Substitutions in a minibinder against a DUF3391 domain

The site on this DUF3391 domain-containing protein from Chitinibacteraceae posed a problem of mixed chemistry. Aromatic side chains, which favor burial, lay among arginines and small polar residues, which need water or hydrogen-bonding partners. A binder had to cover the first kind without stranding the second. All structures and binding outcomes described here were computational estimates, and none was measured.

Target sequence: METRLPVSALQADLFISELDRPWIDTPFLIEGFLLESAEQLEQLKEYCQFVTVDIERSTGGVARWGFLTEKKFSAPPSFRRFNIKQ

Starting binder, 94 residues: NNSLSSEEEKELLEELKKDGKEWMEENKKDMVDFILENGMSKSEGKLLLWIIFENLVSALSGVSPKLKKKFSSEMKSYFEKVMKEVLDAVAKAQ

Folding the sequences together gives this model.
């Protein structure tokens, strides 16, 4: 389960799997990391507006409750459109 | 597939935004209850609500990526209002 989040919503224990810009344009040396420090968070806020978080590789509280949200808060039926426009 | 005019696309977007706002209002109590039941901090609650919003956007299917992006950007301020209301209600209940 991956979800896009604004950097203003980020906290420790989230696994950052993708950025909204190329990794090479940032100070991060490895693509993908567990957010553990204030320095990492400040760097994300400096270089990015949104990131992708991998819930399955995240730890802490989000590992506990993160999987329940999709089932508990299902989108309205009108959001499931079966026809592709031609 | 040019069957959707600019006017028709605008009407679809407004319909989806209306449905999304109604959905948020209908689920507001459950969002408050979920945060309380799981003993979530304010920062965890904020993260939960952002995940819920992004999952709502992600559930849109059968629309162009451009329309989906427009929906997300135009709904952000409404979502932030709902988020504040939910978090305020959680704080009052504690």
């Amino acid at each position: 389960m991956e979800t896009r989040l604004p950097v203003s919503a980020l906290q420790a224990d989230l696994f950052i799997s993708e950025l909204d810009r190329p990794w090479i344009d940032t100070p991060f040396l490895i693509e993908g990391f567990l957010l553990e420090s204030a320095e990492q968070l400040e760097q994300l806020k400096e270089y990015c507006q949104f990131v992708t978080v991998d819930i399955e590789r995240s730890t802490g509280g989000v590992a506990r409750w993160g999987f329940l949200t999709e089932k508990k808060f299902s989108a309205p039926p009108s959001f499931r459109r079966f026809n592709i426009k031609q | 597939n040019n069957s959707l005019s600019s006017e028709e696309e605008k009407e679809l977007l407004e319909e989806l935004k209306k449905d999304g706002k109604e959905w948020m209002e209908e689920n507001k109590k459950d969002m408050v209850d979920f945060i309380l039941e799981n003993g979530m901090s304010k920062s965890e609650g904020k993260l939960l609500l952002w995940i819920i919003f992004e999952n709502l956007v992600s559930a849109l299917s059968g629309v162009s990526p451009k329309l989906k992006k427009k929906f997300s950007s135009e709904m952000k301020s409404y979502f932030e209002k709902v988020m504040k209301e939910v978090l305020d209600a959680v704080a009052k209940a504690q």

In the starting model, the binder's first helix lay along the target's Phe73–Arg81 stretch and reached Trp65. Its second helix touched both that region and the target's N-terminal segment. Substitutions always refer to the binder, and each variant was built on and compared with the running best, initially the starting design.

The variant carrying E54F and L60Y was predicted to bind more weakly. The binder's Glu54 had rested against the target's Arg4, and its loop residue Leu60 against Phe79. The variant could not be placed reliably, so the effects of the two aromatic rings remained unresolved.

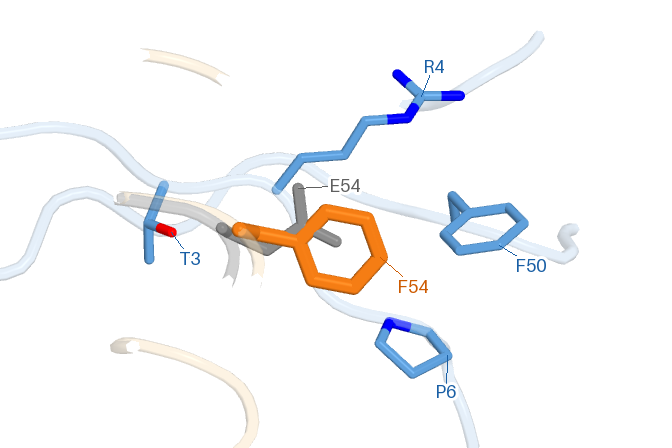
E54F near the target's Thr3, Arg4, Pro6 and Phe50, with the old side chain gray, the new one orange and target residues blue. The close-ups each come from a single predicted structure, whose polar contacts are dashed; the discussion ignores those that don't recur across predictions.

Together, L16F, L47A, L48I and K66R were predicted to be very helpful, and this variant became the running best. In the first helix, Phe16 kept the target's Phe79 and added Phe82. In the second, Leu47 had touched the target's Leu5, Gln11, Leu14 and Trp65, whereas Ala47 met Val62; position 48 retained Trp65 and exchanged Thr69 for Val62. Position 66 made no lasting contact either way. The binder's Asn38 also gained a hydrogen bond to the target's Trp65. A smaller residue at 47 may have let the helix settle differently, although no substitution was tested alone.

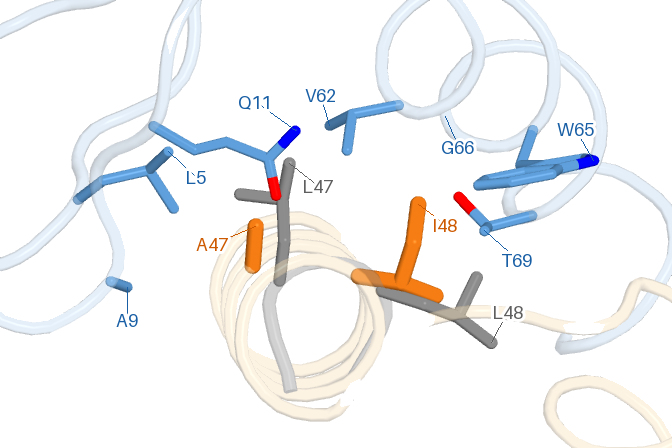
L47A and L48I with the target's Gln11, Val62, Trp65 and Thr69.

Much weaker binding was predicted for D19H with A47I. The binder's His19 preserved the aspartate's hydrogen bond to the target's Ser78, and Ile47 added Ala9 and Gln11 to Val62. However, the binder's Phe34 lost the target's Trp65, and Glu44 lost a backbone hydrogen bond to Gln11. Extra bulk at 47 may have displaced these neighbors.

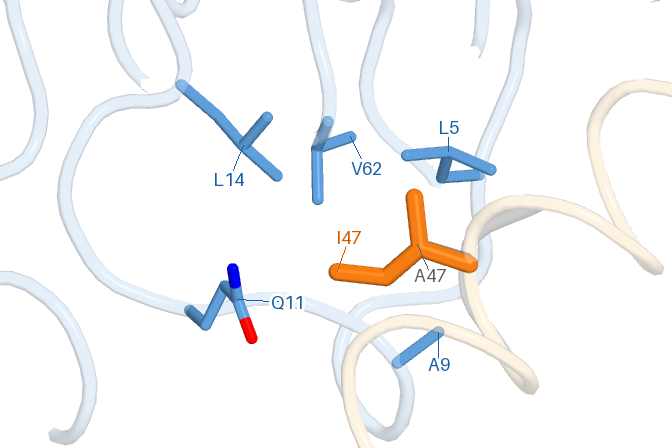
A47I among the target's Ala9, Gln11 and Val62.

W23Y and F34W, both in the first helix, were predicted to be very harmful as a pair. Tyr23 hydrogen-bonded to the target's backbone at Phe73 and Ser74 but gave up the tryptophan's packing on Phe73 and Ala75. Trp34 left the target's Trp65, reached Leu68 and hydrogen-bonded to Thr69, while the binder's Asn55 lost its bond to that threonine. The new polar contacts apparently did not repay the lost packing.

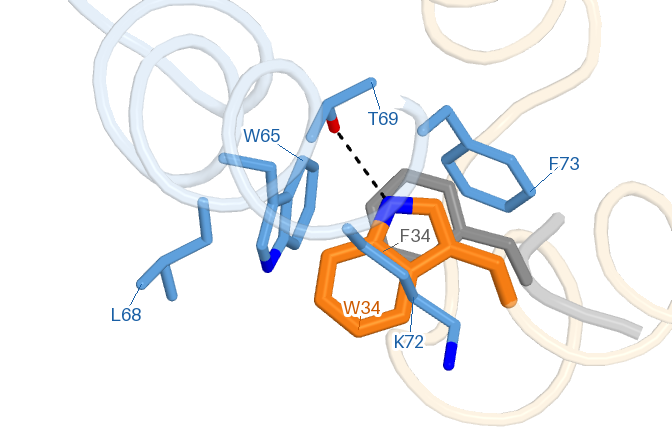
F34W beside the target's Trp65, Leu68, Thr69 and Phe73.

With F16W and I51Q, the binder was predicted to bind far more weakly, and no dependable complex emerged. Phe16 had covered the target's Phe79 and Phe82, and Ile51 had fitted against Thr3 and Gly66. An oversized ring or a poorly solvated amide could have been responsible.

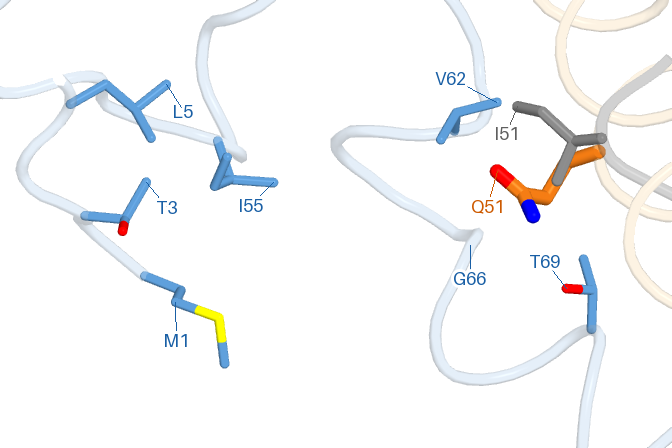
I51Q near the target's Thr3, Val62 and Gly66.

The charge reversals E54R and K76E were predicted to tighten binding and were carried forward. The binder's Glu54 had formed a salt bridge with the target's Arg4; Arg54 instead hydrogen-bonded to that residue's backbone, despite the nearby like charge. In the third helix, Lys76 had only grazed the target's Phe50, and Glu76 had no regular partner. The binder's Ser43 and Ala47 gained packing on the target's Ala9, suggesting a better-seated second helix.

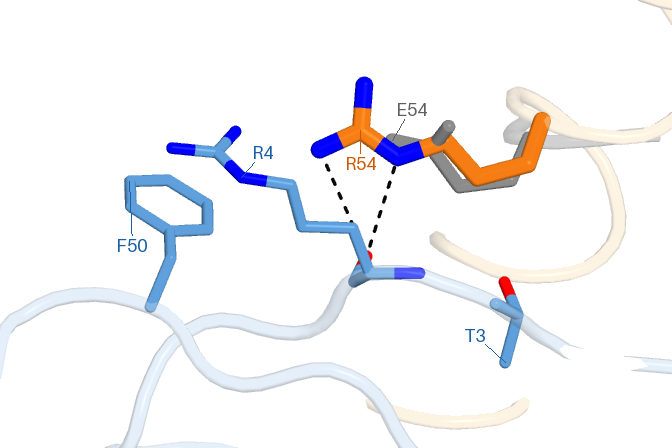
E54R beside the target's Thr3, Arg4 and Phe50.

Combining M40I, K46S, I48W and S61M was predicted to be severely harmful, and left the binding mode uncertain. The binder's Met40 and Ile48 had both touched the target's Trp65, Lys46 had hydrogen-bonded to Ser8, and Ser61 had lacked a stable contact. Crowding by tryptophan at 48 was one plausible cause among several.

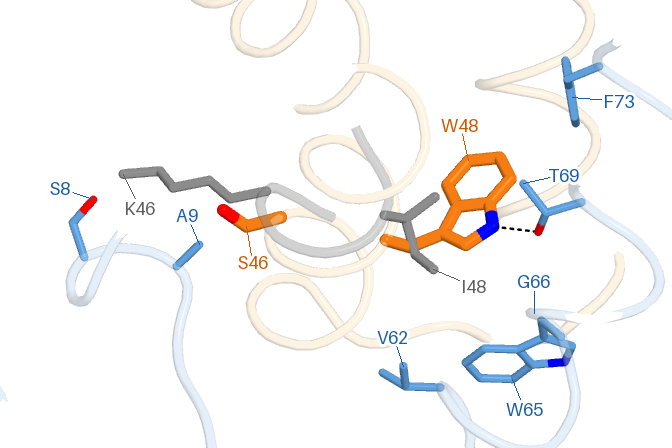
I48W and K46S with the target's Ser8, Ala9, Val62 and Trp65.

The set K46N, I48L, W50Y and R54E was predicted to bind much more weakly. The shorter Asn46 scarcely reached the target's Ser8 and Ala9, and Leu48 traded Val62 for Thr69. Tyr50 kept the target's Pro6 and met Ala9, but lost the tryptophan's contacts with Leu5 and Phe50. Glu54 touched Arg4 without the backbone hydrogen bond. The second helix thus seemed to loosen along its length.

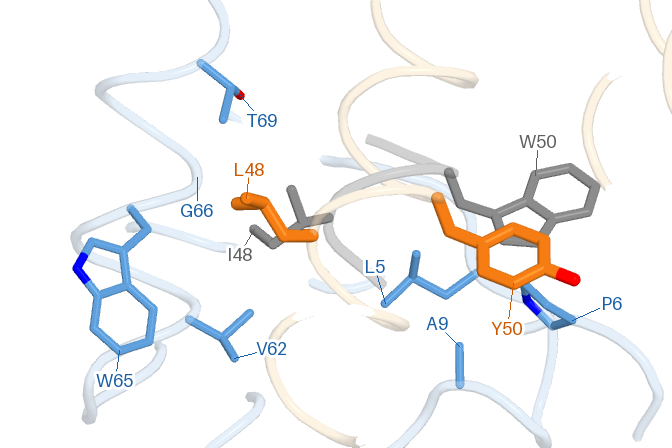
W50Y and I48L with the target's Leu5, Pro6, Val62 and Trp65.

E8A, F34L, N38F and I52M were jointly predicted to be harmful. Position 8 stayed clear of the target, and Met52 kept the isoleucine's partners, Thr69 and Phe73. Leu34, however, no longer reached the target's Trp65 or Thr69, and Phe38 packed on Trp65 and Leu68 without the asparagine's hydrogen bond. A ring at 38 did not appear to compensate for these losses.

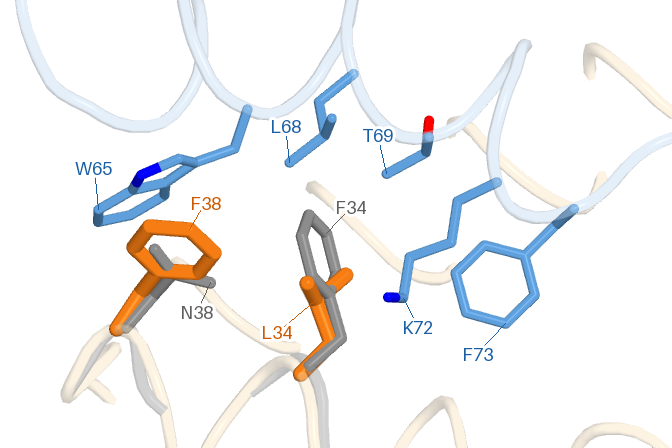
F34L and N38F around the target's Trp65, Leu68, Thr69 and Phe73.

Binding was predicted to weaken sharply with E8Q, N38R, I51T and I52T, for which no trustworthy arrangement was found. The binder's Glu8 had been uninvolved, but Asn38 had bonded to the target's Trp65, and the isoleucines had covered Thr3, Gly66, Thr69 and Phe73. Threonine preserves their branching with less nonpolar surface, which may have mattered.

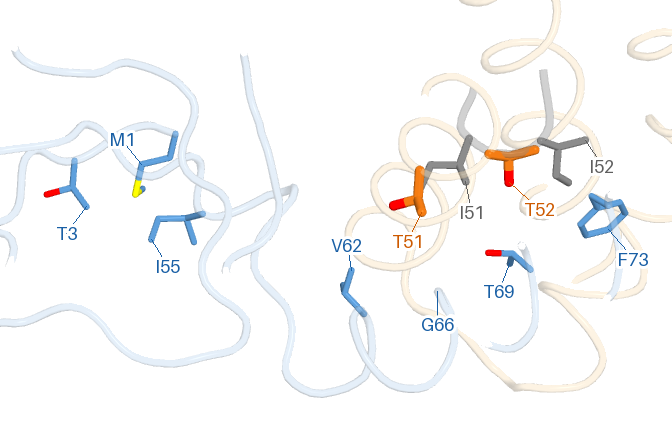
I51T and I52T near the target's Thr3, Gly66, Thr69 and Phe73.

A variant with A47L, I48L, I52V and L87M was predicted to bind far more weakly. Both restored leucines left the target's Val62, with Leu47 returning to Gln11, Leu14 and Trp65, and the binder's Asn38 lost Trp65. The shorter Val52 kept the target's Phe73 but not Thr69, while position 87 remained outside the interface. This reversal supported the Ala47–Ile48 pairing without isolating it.

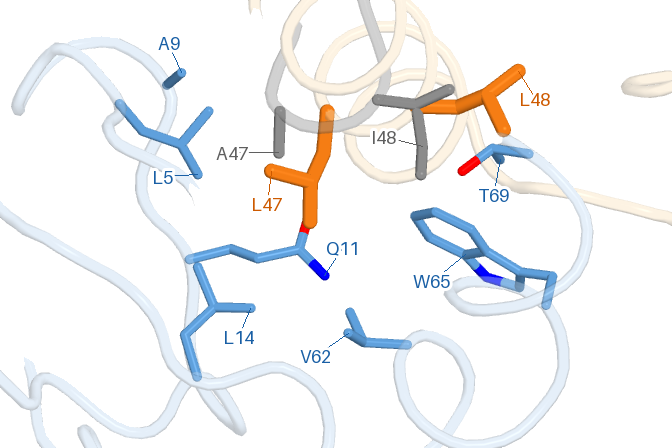
A47L and I48L with the target's Gln11, Leu14, Val62 and Trp65.

S61I with A91K was predicted to be harmless, and the running best stayed unchanged. Unlike the serine, the binder's Ile61 formed a backbone-to-backbone hydrogen bond with the target's Phe79 and packed on Arg80. Position 91 had no steady partner before or after. The added contacts, including a salt bridge from the binder's Glu15 to Arg81, brought no evident benefit.

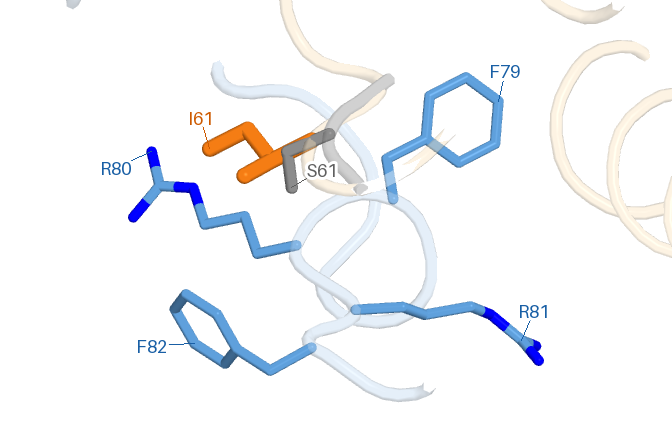
S61I beside the target's Phe79, Arg80 and Arg81.

F34V and N55K were predicted to do great harm, yielding no credible complex. The binder's Phe34 had spanned the target's Trp65, Thr69, Lys72 and Phe73, and Asn55 had hydrogen-bonded to Thr69. Valine was probably too short for that span, and lysine may have been a poor replacement for the compact amide.

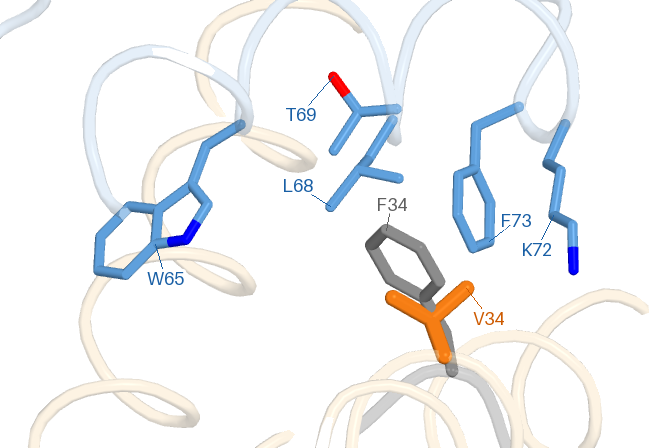
F34V near the target's Trp65, Thr69, Lys72 and Phe73.

The pair F16L and R54K was predicted to bind much more weakly. Leu16 still touched the target's Phe79, while Lys54 lay against Arg4 without bonding to its backbone. The binder's Ser43, Glu44 and Lys46 also lost contacts with the target's Ala9, Gln11 and Ser8. Positive charge alone therefore seemed insufficient at 54, although Leu16 may have shared responsibility.

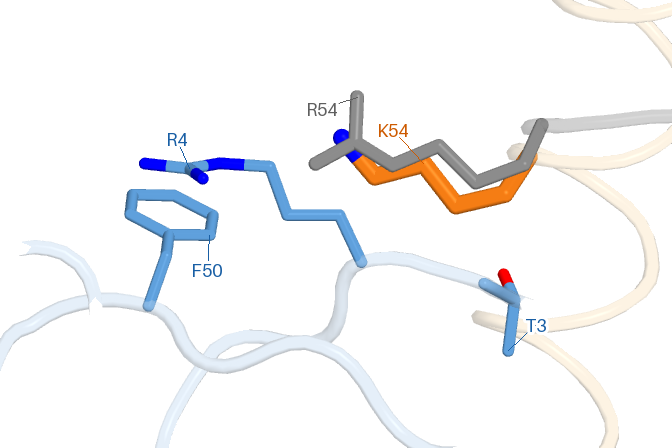
R54K beside the target's Thr3, Arg4 and Phe50.

D30E, I51R, I52V and A59I were together predicted to be very harmful, and the pose was indeterminate. The binder's Asp30 and Ile52 had touched the target's Phe73, Ala59 had touched Phe79, and Ile51 had lain on Thr3 and Gly66. Forcing a long, charged arginine against that glycine was a possible cause.

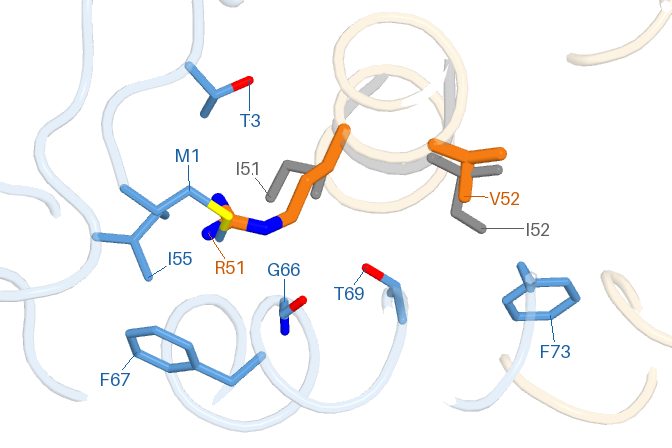
I51R and I52V, laid onto the earlier design's pose, with the target's Thr3, Gly66, Thr69 and Phe73.

Tighter binding was predicted for S61I with M83E, which became the running best. The binder's Ile61 again made the backbone hydrogen bond to the target's Phe79 that Ser61 lacked, while Lys46 lost its bond to Ser8. Neither residue at 83, in the third helix, engaged the target consistently. Since S61I had been neutral alongside A91K, the contacts did not explain the gain.

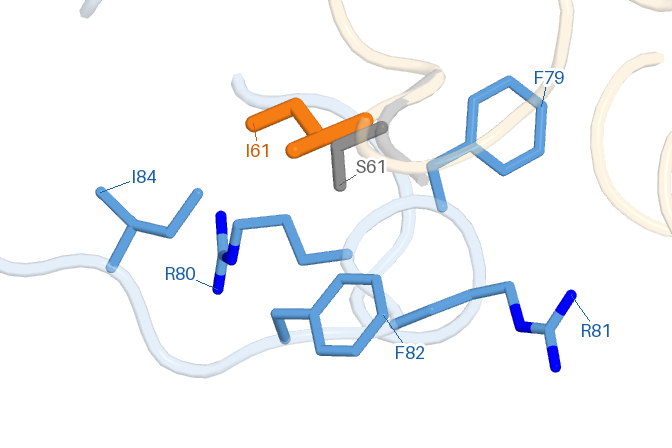
S61I with the target's Phe79, Arg80 and Phe82.

N27Y and I52L were predicted to leave binding about the same and were not retained. Tyr27 kept the asparagine's contact with the target's Phe73 and added a hydrogen bond to the Ser74 backbone, while Leu52 preserved packing on Thr69 and Phe73. The binder's Arg54 lost its bond to the target's Arg4, so gains and losses may have balanced.

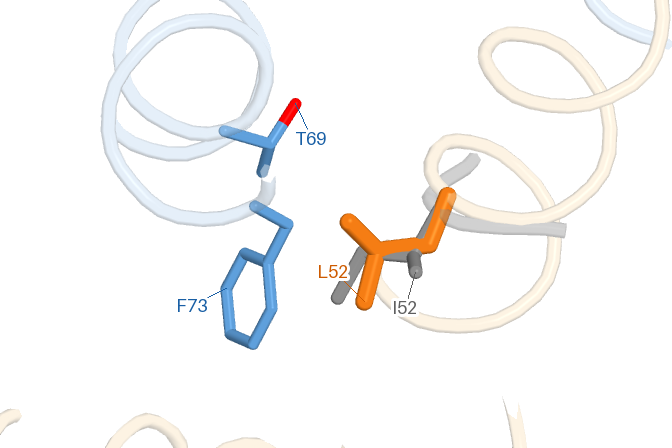
I52L against the target's Thr69 and Phe73.

The variant with M40F and E44V was predicted to bind far more weakly and could not be positioned with confidence. The binder's Met40 had packed on the target's Trp65, and Glu44 had touched Gln11, Val62 and Trp65, with a backbone hydrogen bond to Gln11. A rigid ring and a short, branched side chain may have fitted this junction poorly.

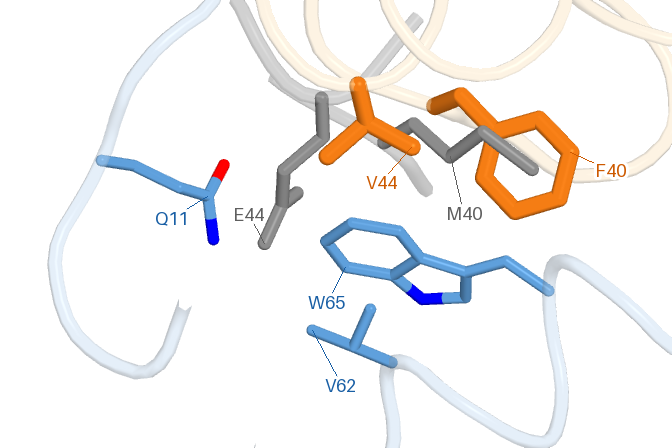
E44V and M40F around the target's Gln11, Val62 and Trp65.

The best design overall carried L16F, L47A, L48I, E54R, S61I, K66R, K76E and M83E. It had a confidently modelled interface and was predicted to bind far more tightly than the starting design.

Final sequence: NNSLSSEEEKELLEEFKKDGKEWMEENKKDMVDFILENGMSKSEGKAILWIIFRNLVSALIGVSPRLKKKFSSEMESYFEKVEKEVLDAVAKAQ

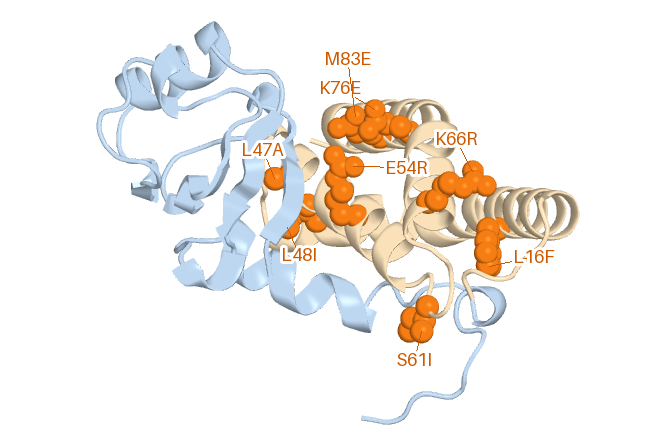
The final complex, with the target pale blue, the binder pale orange and side chains differing from the start as orange spheres.

The predictions favored close nonpolar coverage of the target's Trp65, Phe73 and Phe79, though every inference rested on grouped substitutions. On the binder, this meant tryptophan at 23 and phenylalanine at 34 around Phe73, with Met40 and Glu44 beside Trp65, and Phe16, Leu56 and Leu60 on Phe79. The second helix fared best with a small residue at 47, isoleucine at 48 and 51, tryptophan at 50, and isoleucine or leucine at 52. Favored polar contacts joined the binder's Asn38 to the target's Trp65, Asn55 to Thr69, Arg54 to the Arg4 backbone, and the backbone at 61 to that of Phe79. The predictions argued against added bulk at 47, tryptophan at 48, polar residues at 51, shorter side chains at 52 and either enlarging or shrinking Phe34.